Interviewer: A tryptophan on one of the target's helices stands out at this site, close to a pair of acidic residues. The target is NADH-quinone oxidoreductase subunit C: MLNLQPLLDQFQATTSQFRDNVRVVVAADKAHALLTTLKEQHGFDMLVDITAVDYLEYEGATDRFGVVYCVLSTETGERLVVKTHVNEPNPTLPTATNLWRGADWMEREVFDMFGITFAGHPDLRRILMPEEFTSYPLRKDYPLKGRGERHNFPVITRSES

The starting design is a helical minibinder of 83 residues: MSELKEKLKKLKKKQKELKEIIEKDPDNIKLRIEFVKVYFEVRFLLFILVFGPISDKEYREMFISRYKQRPKVLKILKELEES

In silico complex, binder last:
Amino acid sequence: MLNLQPLLDQFQATTSQFRDNVRVVVAADKAHALLTTLKEQHGFDMLVDITAVDYLEYEGATDRFGVVYCVLSTETGERLVVKTHVNEPNPTLPTATNLWRGADWMEREVFDMFGITFAGHPDLRRILMPEEFTSYPLRKDYPLKGRGERHNFPVITRSES
Amino acid sequence: MSELKEKLKKLKKKQKELKEIIEKDPDNIKLRIEFVKVYFEVRFLLFILVFGPISDKEYREMFISRYKQRPKVLKILKELEES
Repeated sequence: MLNLQPLLDQFQATTSQFRDNVRVVVAADKAHALLTTLKEQHGFDMLVDITAVDYLEYEGATDRFGVVYCVLSTETGERLVVKTHVNEPNPTLPTATNLWRGADWMEREVFDMFGITFAGHPDLRRILMPEEFTSYPLRKDYPLKGRGERHNFPVITRSES
Repeated sequence: MSELKEKLKKLKKKQKELKEIIEKDPDNIKLRIEFVKVYFEVRFLLFILVFGPISDKEYREMFISRYKQRPKVLKILKELEES
């Protein structure tokens, strides 16, 4: 089984554990190196999911966004959740597409929904919303930030053609 | 179990077909709604089949949270279609 302590020490990461579910929290500037180490040195060959959480209005939160990577070793069956945090105005992480091809659409989804960018992604563009959509629909302040206005909906009055 | 894997295979094929169609007709919101529905179903099934066997509250909470995001996205697309 993976001994996490060397990884926690190397990347100044913390852990929380509930039985067979281990979560590692790491600073954004060390997250890609941690993920690379997991893939290349510890056999986590499968990326199951990338998702994000908007912590706006969460009591006690000090960061705006959490980004969560769920990775699996197909050989050992070990599962690991890696979480990092990014903030406005330019929430950005290095792309994981160089580690797992499955990151391609998952990063596009996170970008499309939250406006978090992934530096080095080969084709970072919306995947769910139309290309011309300018808002980030899963942000907590989405209705207030429609197309840049507090309460203006993007097409209500100007699309009456 | 094998029913879920077979369903996932069929949905992945549908996802690919819809993706190709909306790339050729990117302003068709109705087709985009179909793609988004299939997209989220594929993501949920893949998660259940691969990550879900470790039965625990944390993975169930991640699944429930992701499932709740689907109605929000679809509602916005439906509003775009109606405008």

How do they meet?

Designer: The binder's first two helices flank that tryptophan, the target's W105. Its second and third helices face the acids, D49 and E109, and reach neighbouring strands and loops. Every structure and outcome here is a prediction, with no measured affinity behind it.

Interviewer: Comparing each variant with the running best, what do the binder mutations R43W and I54L do?

Designer: They are expected to reduce affinity sharply. Binder R43, on the second helix, forms salt bridges with the target's D49 and E109. Tryptophan hydrogen-bonds to D49 but offers no countercharge, the likely problem, since loop position 54 makes no lasting contact either way.

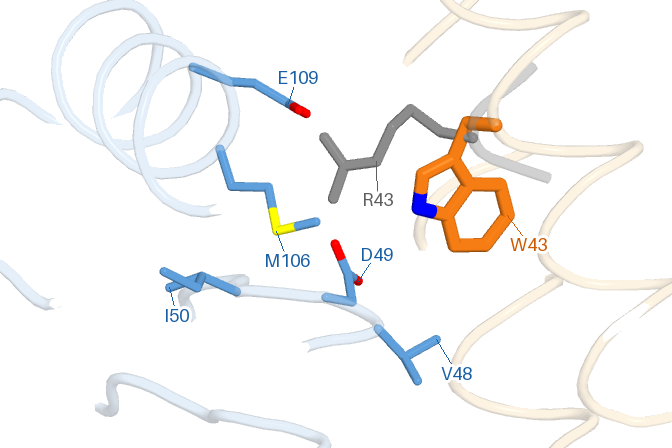
R43W near target D49, M106 and E109, with the old side chain gray, the new one orange and target residues blue. The close-ups each come from a single predicted structure, whose polar contacts are dashed; the text goes by what most predictions agree on, which may be fewer bonds.

Interviewer: What about K19Y with V50N?

Designer: This pair is predicted to be beneficial and becomes the running best. On the first helix, K19 lies against target W105 but brings its positive charge near R108 and R125. Tyrosine keeps the W105 contact and hydrogen-bonds to both arginines, plausibly replacing repulsion with attraction. Binder N50 retains valine's contacts with target M46 and V48 and adds L72. Either mutation could be responsible.

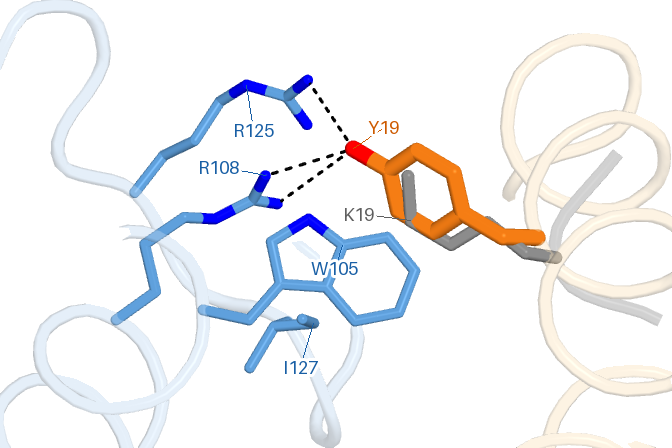
K19Y beside target W105, R108 and R125.

Interviewer: And E23L with R43Y?

Designer: Affinity is expected to fall. Leucine gives up the binder's salt bridge to target R125. Tyrosine at 43, like tryptophan, hydrogen-bonds to target D49 but cannot pair charges with the acids. Both losses could contribute.

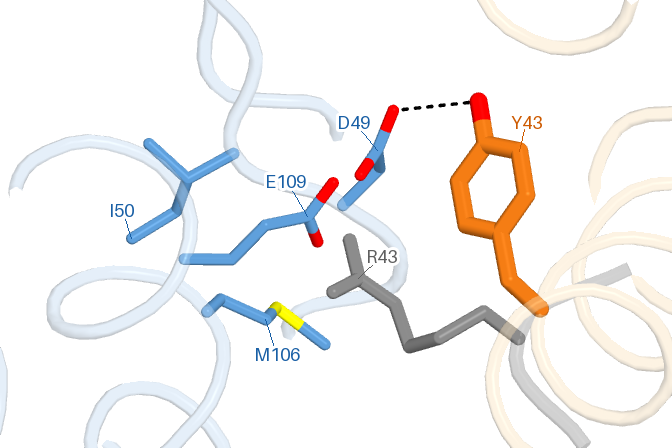
R43Y near target D49, I50 and E109.

Interviewer: How does Y19V with D56W fare?

Designer: It is predicted to be strongly deleterious, and no reliable bound arrangement emerges. Valine cannot make Y19's hydrogen bonds to the target arginines, and tryptophan cannot form the salt bridge from binder loop residue D56 to target R23. The blame cannot be divided.

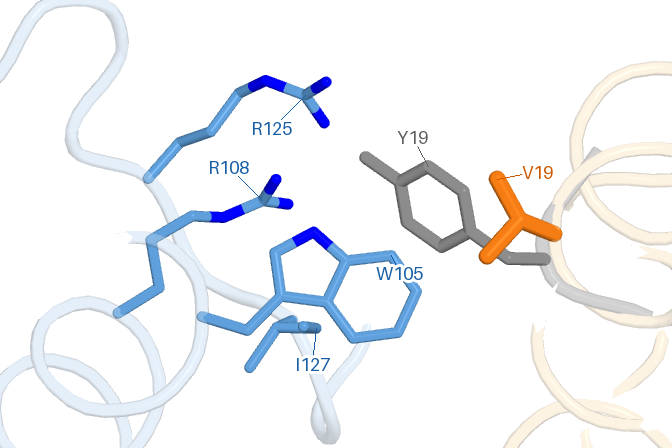
Y19V laid onto the earlier design's pose, near target W105, R108 and R125.

Interviewer: What happens with Y39D and Y59R?

Designer: A large reduction in affinity is expected. Binder Y39, on the second helix, rests against target W105 and L128 and hydrogen-bonds to E109. Aspartate instead sets a negative charge beside that acid. On the third helix, arginine loses Y59's contacts with target V68, C70 and V81, and the binder shifts.

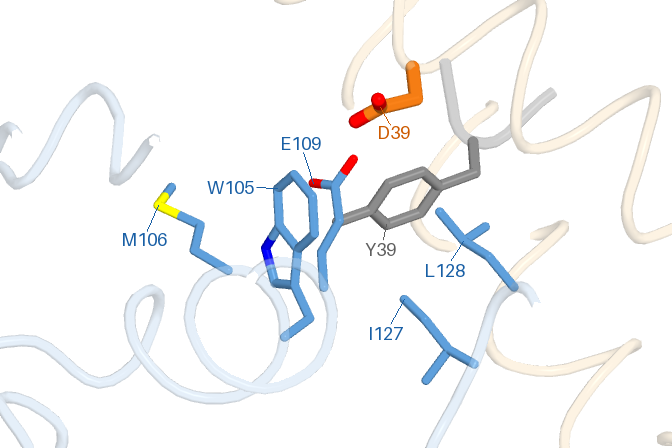
Y39D near target W105, E109 and L128.

Interviewer: Take N50D with F51H.

Designer: The pair is predicted to be highly deleterious, leaving the binder's placement uncertain. Binder N50 and F51 cover a largely nonpolar patch that includes target M46, V48, C70 and L72. Burying a charge and a more polar ring there is probably costly.

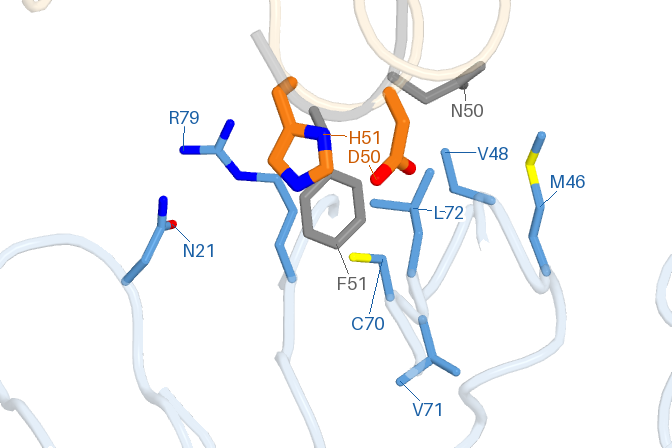
F51H and N50D laid onto the earlier design's pose, near target M46, V48, C70 and L72.

Interviewer: What of E23N with F40L?

Designer: These are predicted to be neutral, so the running best stands. Asparagine loses the salt bridge to target R125, and leucine loses F40's contact with target L128. Neither interaction seems essential, which suggests that R43Y was the costlier partner of E23L.

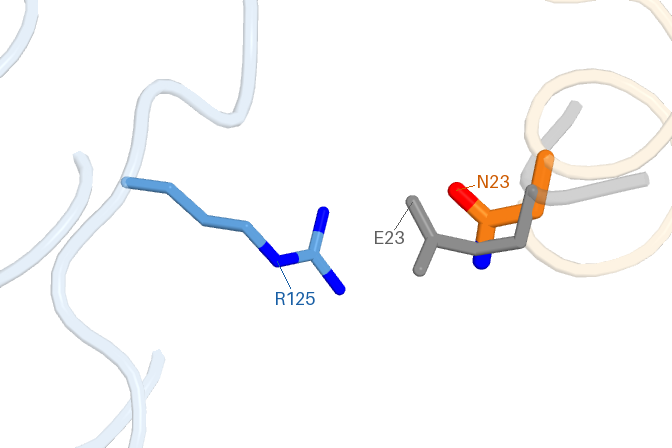
E23N beside target R125.

Interviewer: And L46K with E58F?

Designer: Affinity is expected to stay about the same, and neither is kept. Where leucine only grazes the target, K46 contacts its V48 and hydrogen-bonds to its L47 backbone. Binder F58 trades a salt bridge with target R23 for packing against F18, N21 and R23. Gains and losses may cancel.

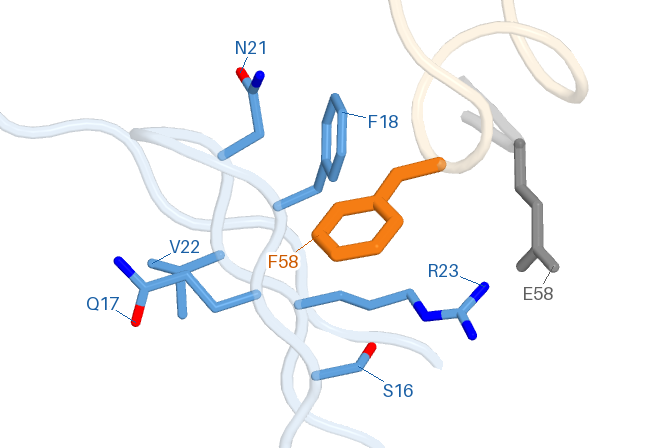
E58F near target F18, N21 and R23.

Interviewer: How about Y39W with E79A?

Designer: The predicted effect is neutral, leaving the running best unchanged. Tryptophan preserves tyrosine's contacts and adds target I127, while its ring NH can supply the hydrogen bond to E109. Binder F35 meanwhile exchanges target W105 for L128. Binder E79 has little contact to lose.

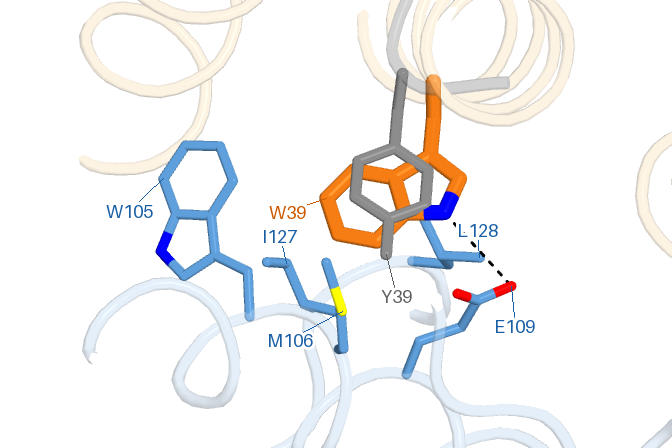
Y39W among target W105, E109, I127 and L128.

Interviewer: What do Y39I and I76Y do?

Designer: They are expected to reduce affinity greatly. Isoleucine at 39 reaches only target L128, losing W105 and E109. On the third helix, I76 nestles among target M129, F133, P137 and Y142; tyrosine leaves the first two and meets F153. The binder moves, perhaps because both side chains fit poorly.

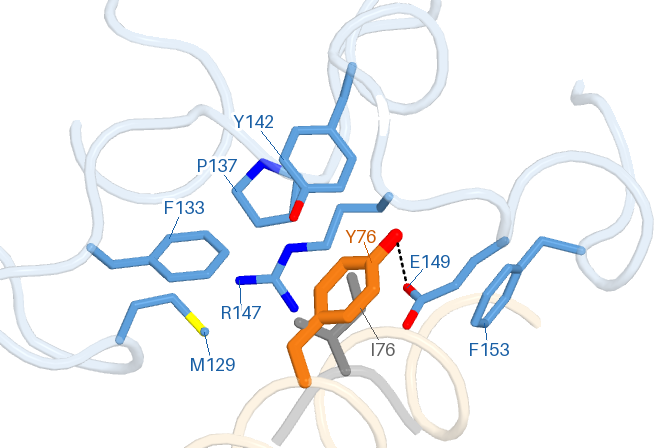
I76Y near target M129, F133, P137, Y142 and F153.

Interviewer: And R66L with L77I?

Designer: This variant is predicted to be severely deleterious. From the third helix, R66 forms salt bridges with target D49 and E109, and leucine loses both. The binder shifts, and its Y39 loses hold of target W105 and E109. Since binder I77 still touches target M129, the missing charge is the likelier cause.

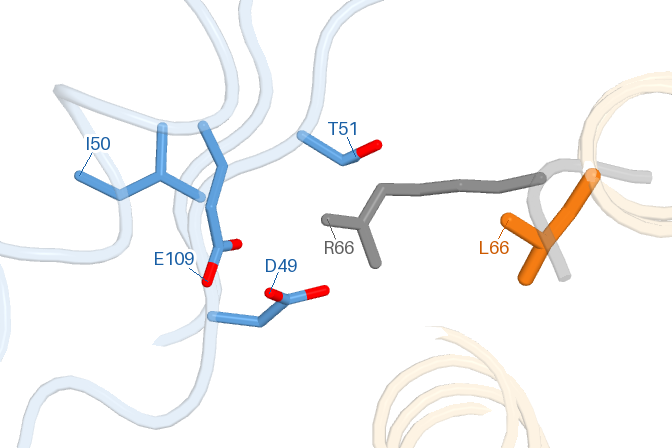
R66L near target D49, T51 and E109.

Interviewer: What about V36A with R66K?

Designer: They are predicted to be neutral and are not carried forward. Lysine keeps the salt bridge to target D49, though not E109, suggesting that a positive charge reaching D49 is enough at 66. Alanine mostly withdraws from target L128, which binder F35 now touches.

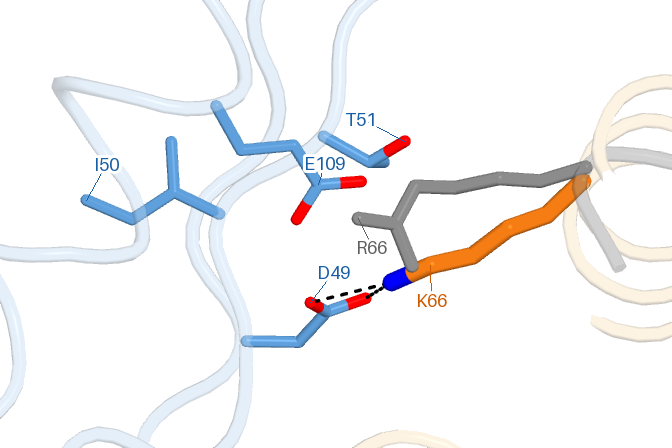
R66K near target D49, T51 and E109.

Interviewer: How does F40Y with I54F turn out?

Designer: It is expected to enhance affinity and becomes the running best. Binder Y40 lies against target L128 as phenylalanine does, and F54 has no persistent target contact. Elsewhere, binder F35 gains target L128, and binder R43 gains a hydrogen bond to the target's V48 backbone while losing its E109 salt bridge. The mutated residues' own contacts do not explain the improvement.

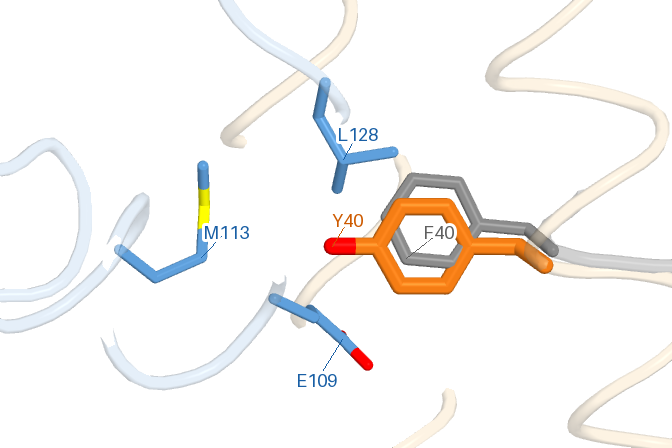
F40Y near target E109, M113 and L128.

Interviewer: What about E6R with Y39F?

Designer: Together they are predicted to be deleterious. Binder position 6 stays clear of the target. Phenylalanine keeps Y39's packing but lacks the hydroxyl that bonds to target E109. Binder Y40 picks up a hydrogen bond to that acid, apparently without compensating, so a donor at 39 seems to matter.

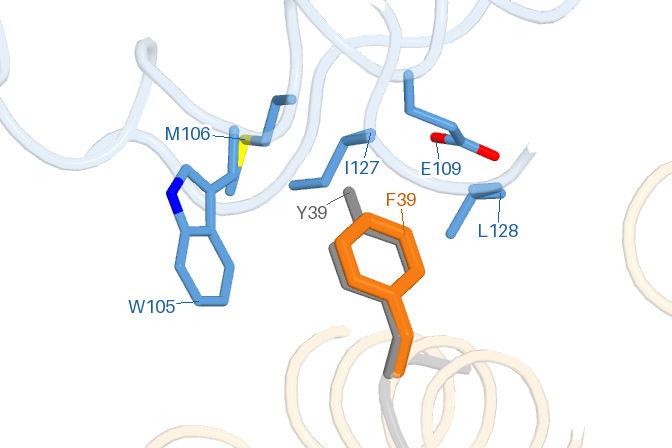
Y39F among target W105, E109 and L128.

Interviewer: And V36A with S83Q?

Designer: No real change in affinity is expected, and the running best stays. Alanine again loosens the contact with target L128, apparently at little cost. Glutamine at the binder's tip only brushes target R158.

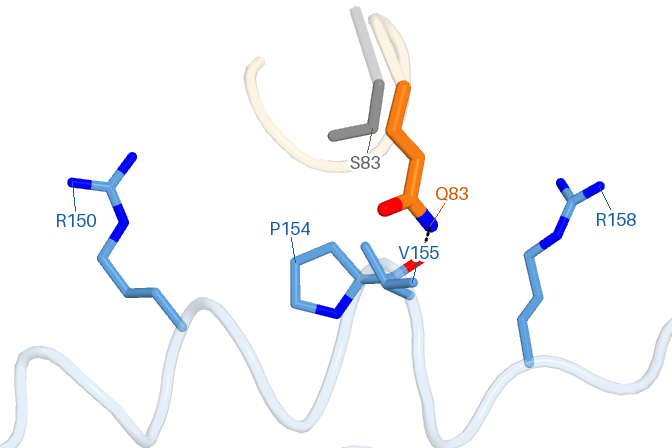
S83Q near target R150, P154 and R158.

Interviewer: What do R66P and E79L do?

Designer: They are expected to reduce affinity. Proline drops R66's salt bridges to target D49 and E109 and may also strain the helix. Binder R43 regains E109, which might soften the loss. Binder position 79 remains at the fringe of the interface.

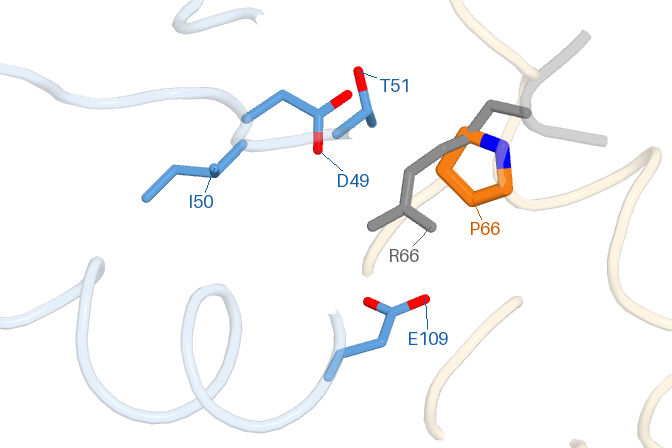
R66P near target D49, T51 and E109.

Interviewer: Which design is best overall?

Designer: The one carrying K19Y, V50N, F40Y and I54F. It is expected to enhance affinity greatly over the start, and its interface is modelled with confidence. Its sequence is: MSELKEKLKKLKKKQKELYEIIEKDPDNIKLRIEFVKVYYEVRFLLFILNFGPFSDKEYREMFISRYKQRPKVLKILKELEES

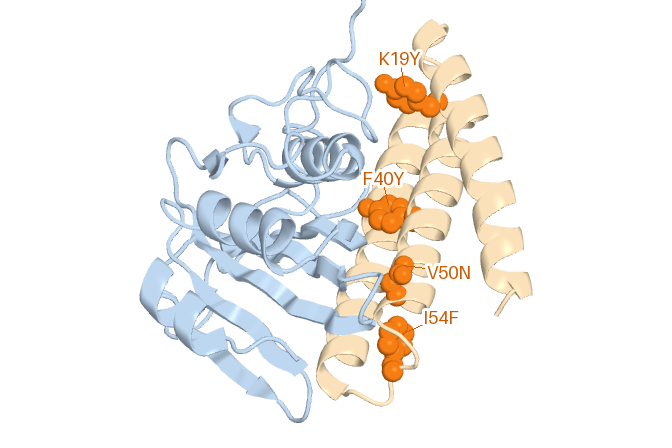
The final complex, with the target pale blue, the binder pale orange and side chains that differ from the start as orange spheres.

Interviewer: So what does this target want from a binder?

Designer: The predictions favor positive charge facing its D49 and E109: arginine at binder position 43, and arginine or lysine at 66. Around its W105, they favor tyrosine at 19, bonding to target R108 and R125, and an aromatic hydrogen-bond donor at 39, either tyrosine or tryptophan, reaching target E109.

The nonpolar patches appear best served by uncharged binder residues: asparagine at 50, phenylalanine at 51, tyrosine at 59 and isoleucine at 76. Tyrosine at 40 and phenylalanine at 54 are favored together, while 23, 36, 46, 58, 79 and 83 look tolerant.

Because the mutations come in pairs, these assignments are inferences. They argue against removing the charge at 43 or 66, placing an acid at 39 or 50, and replacing the rings at 19 or 39 with small branched side chains.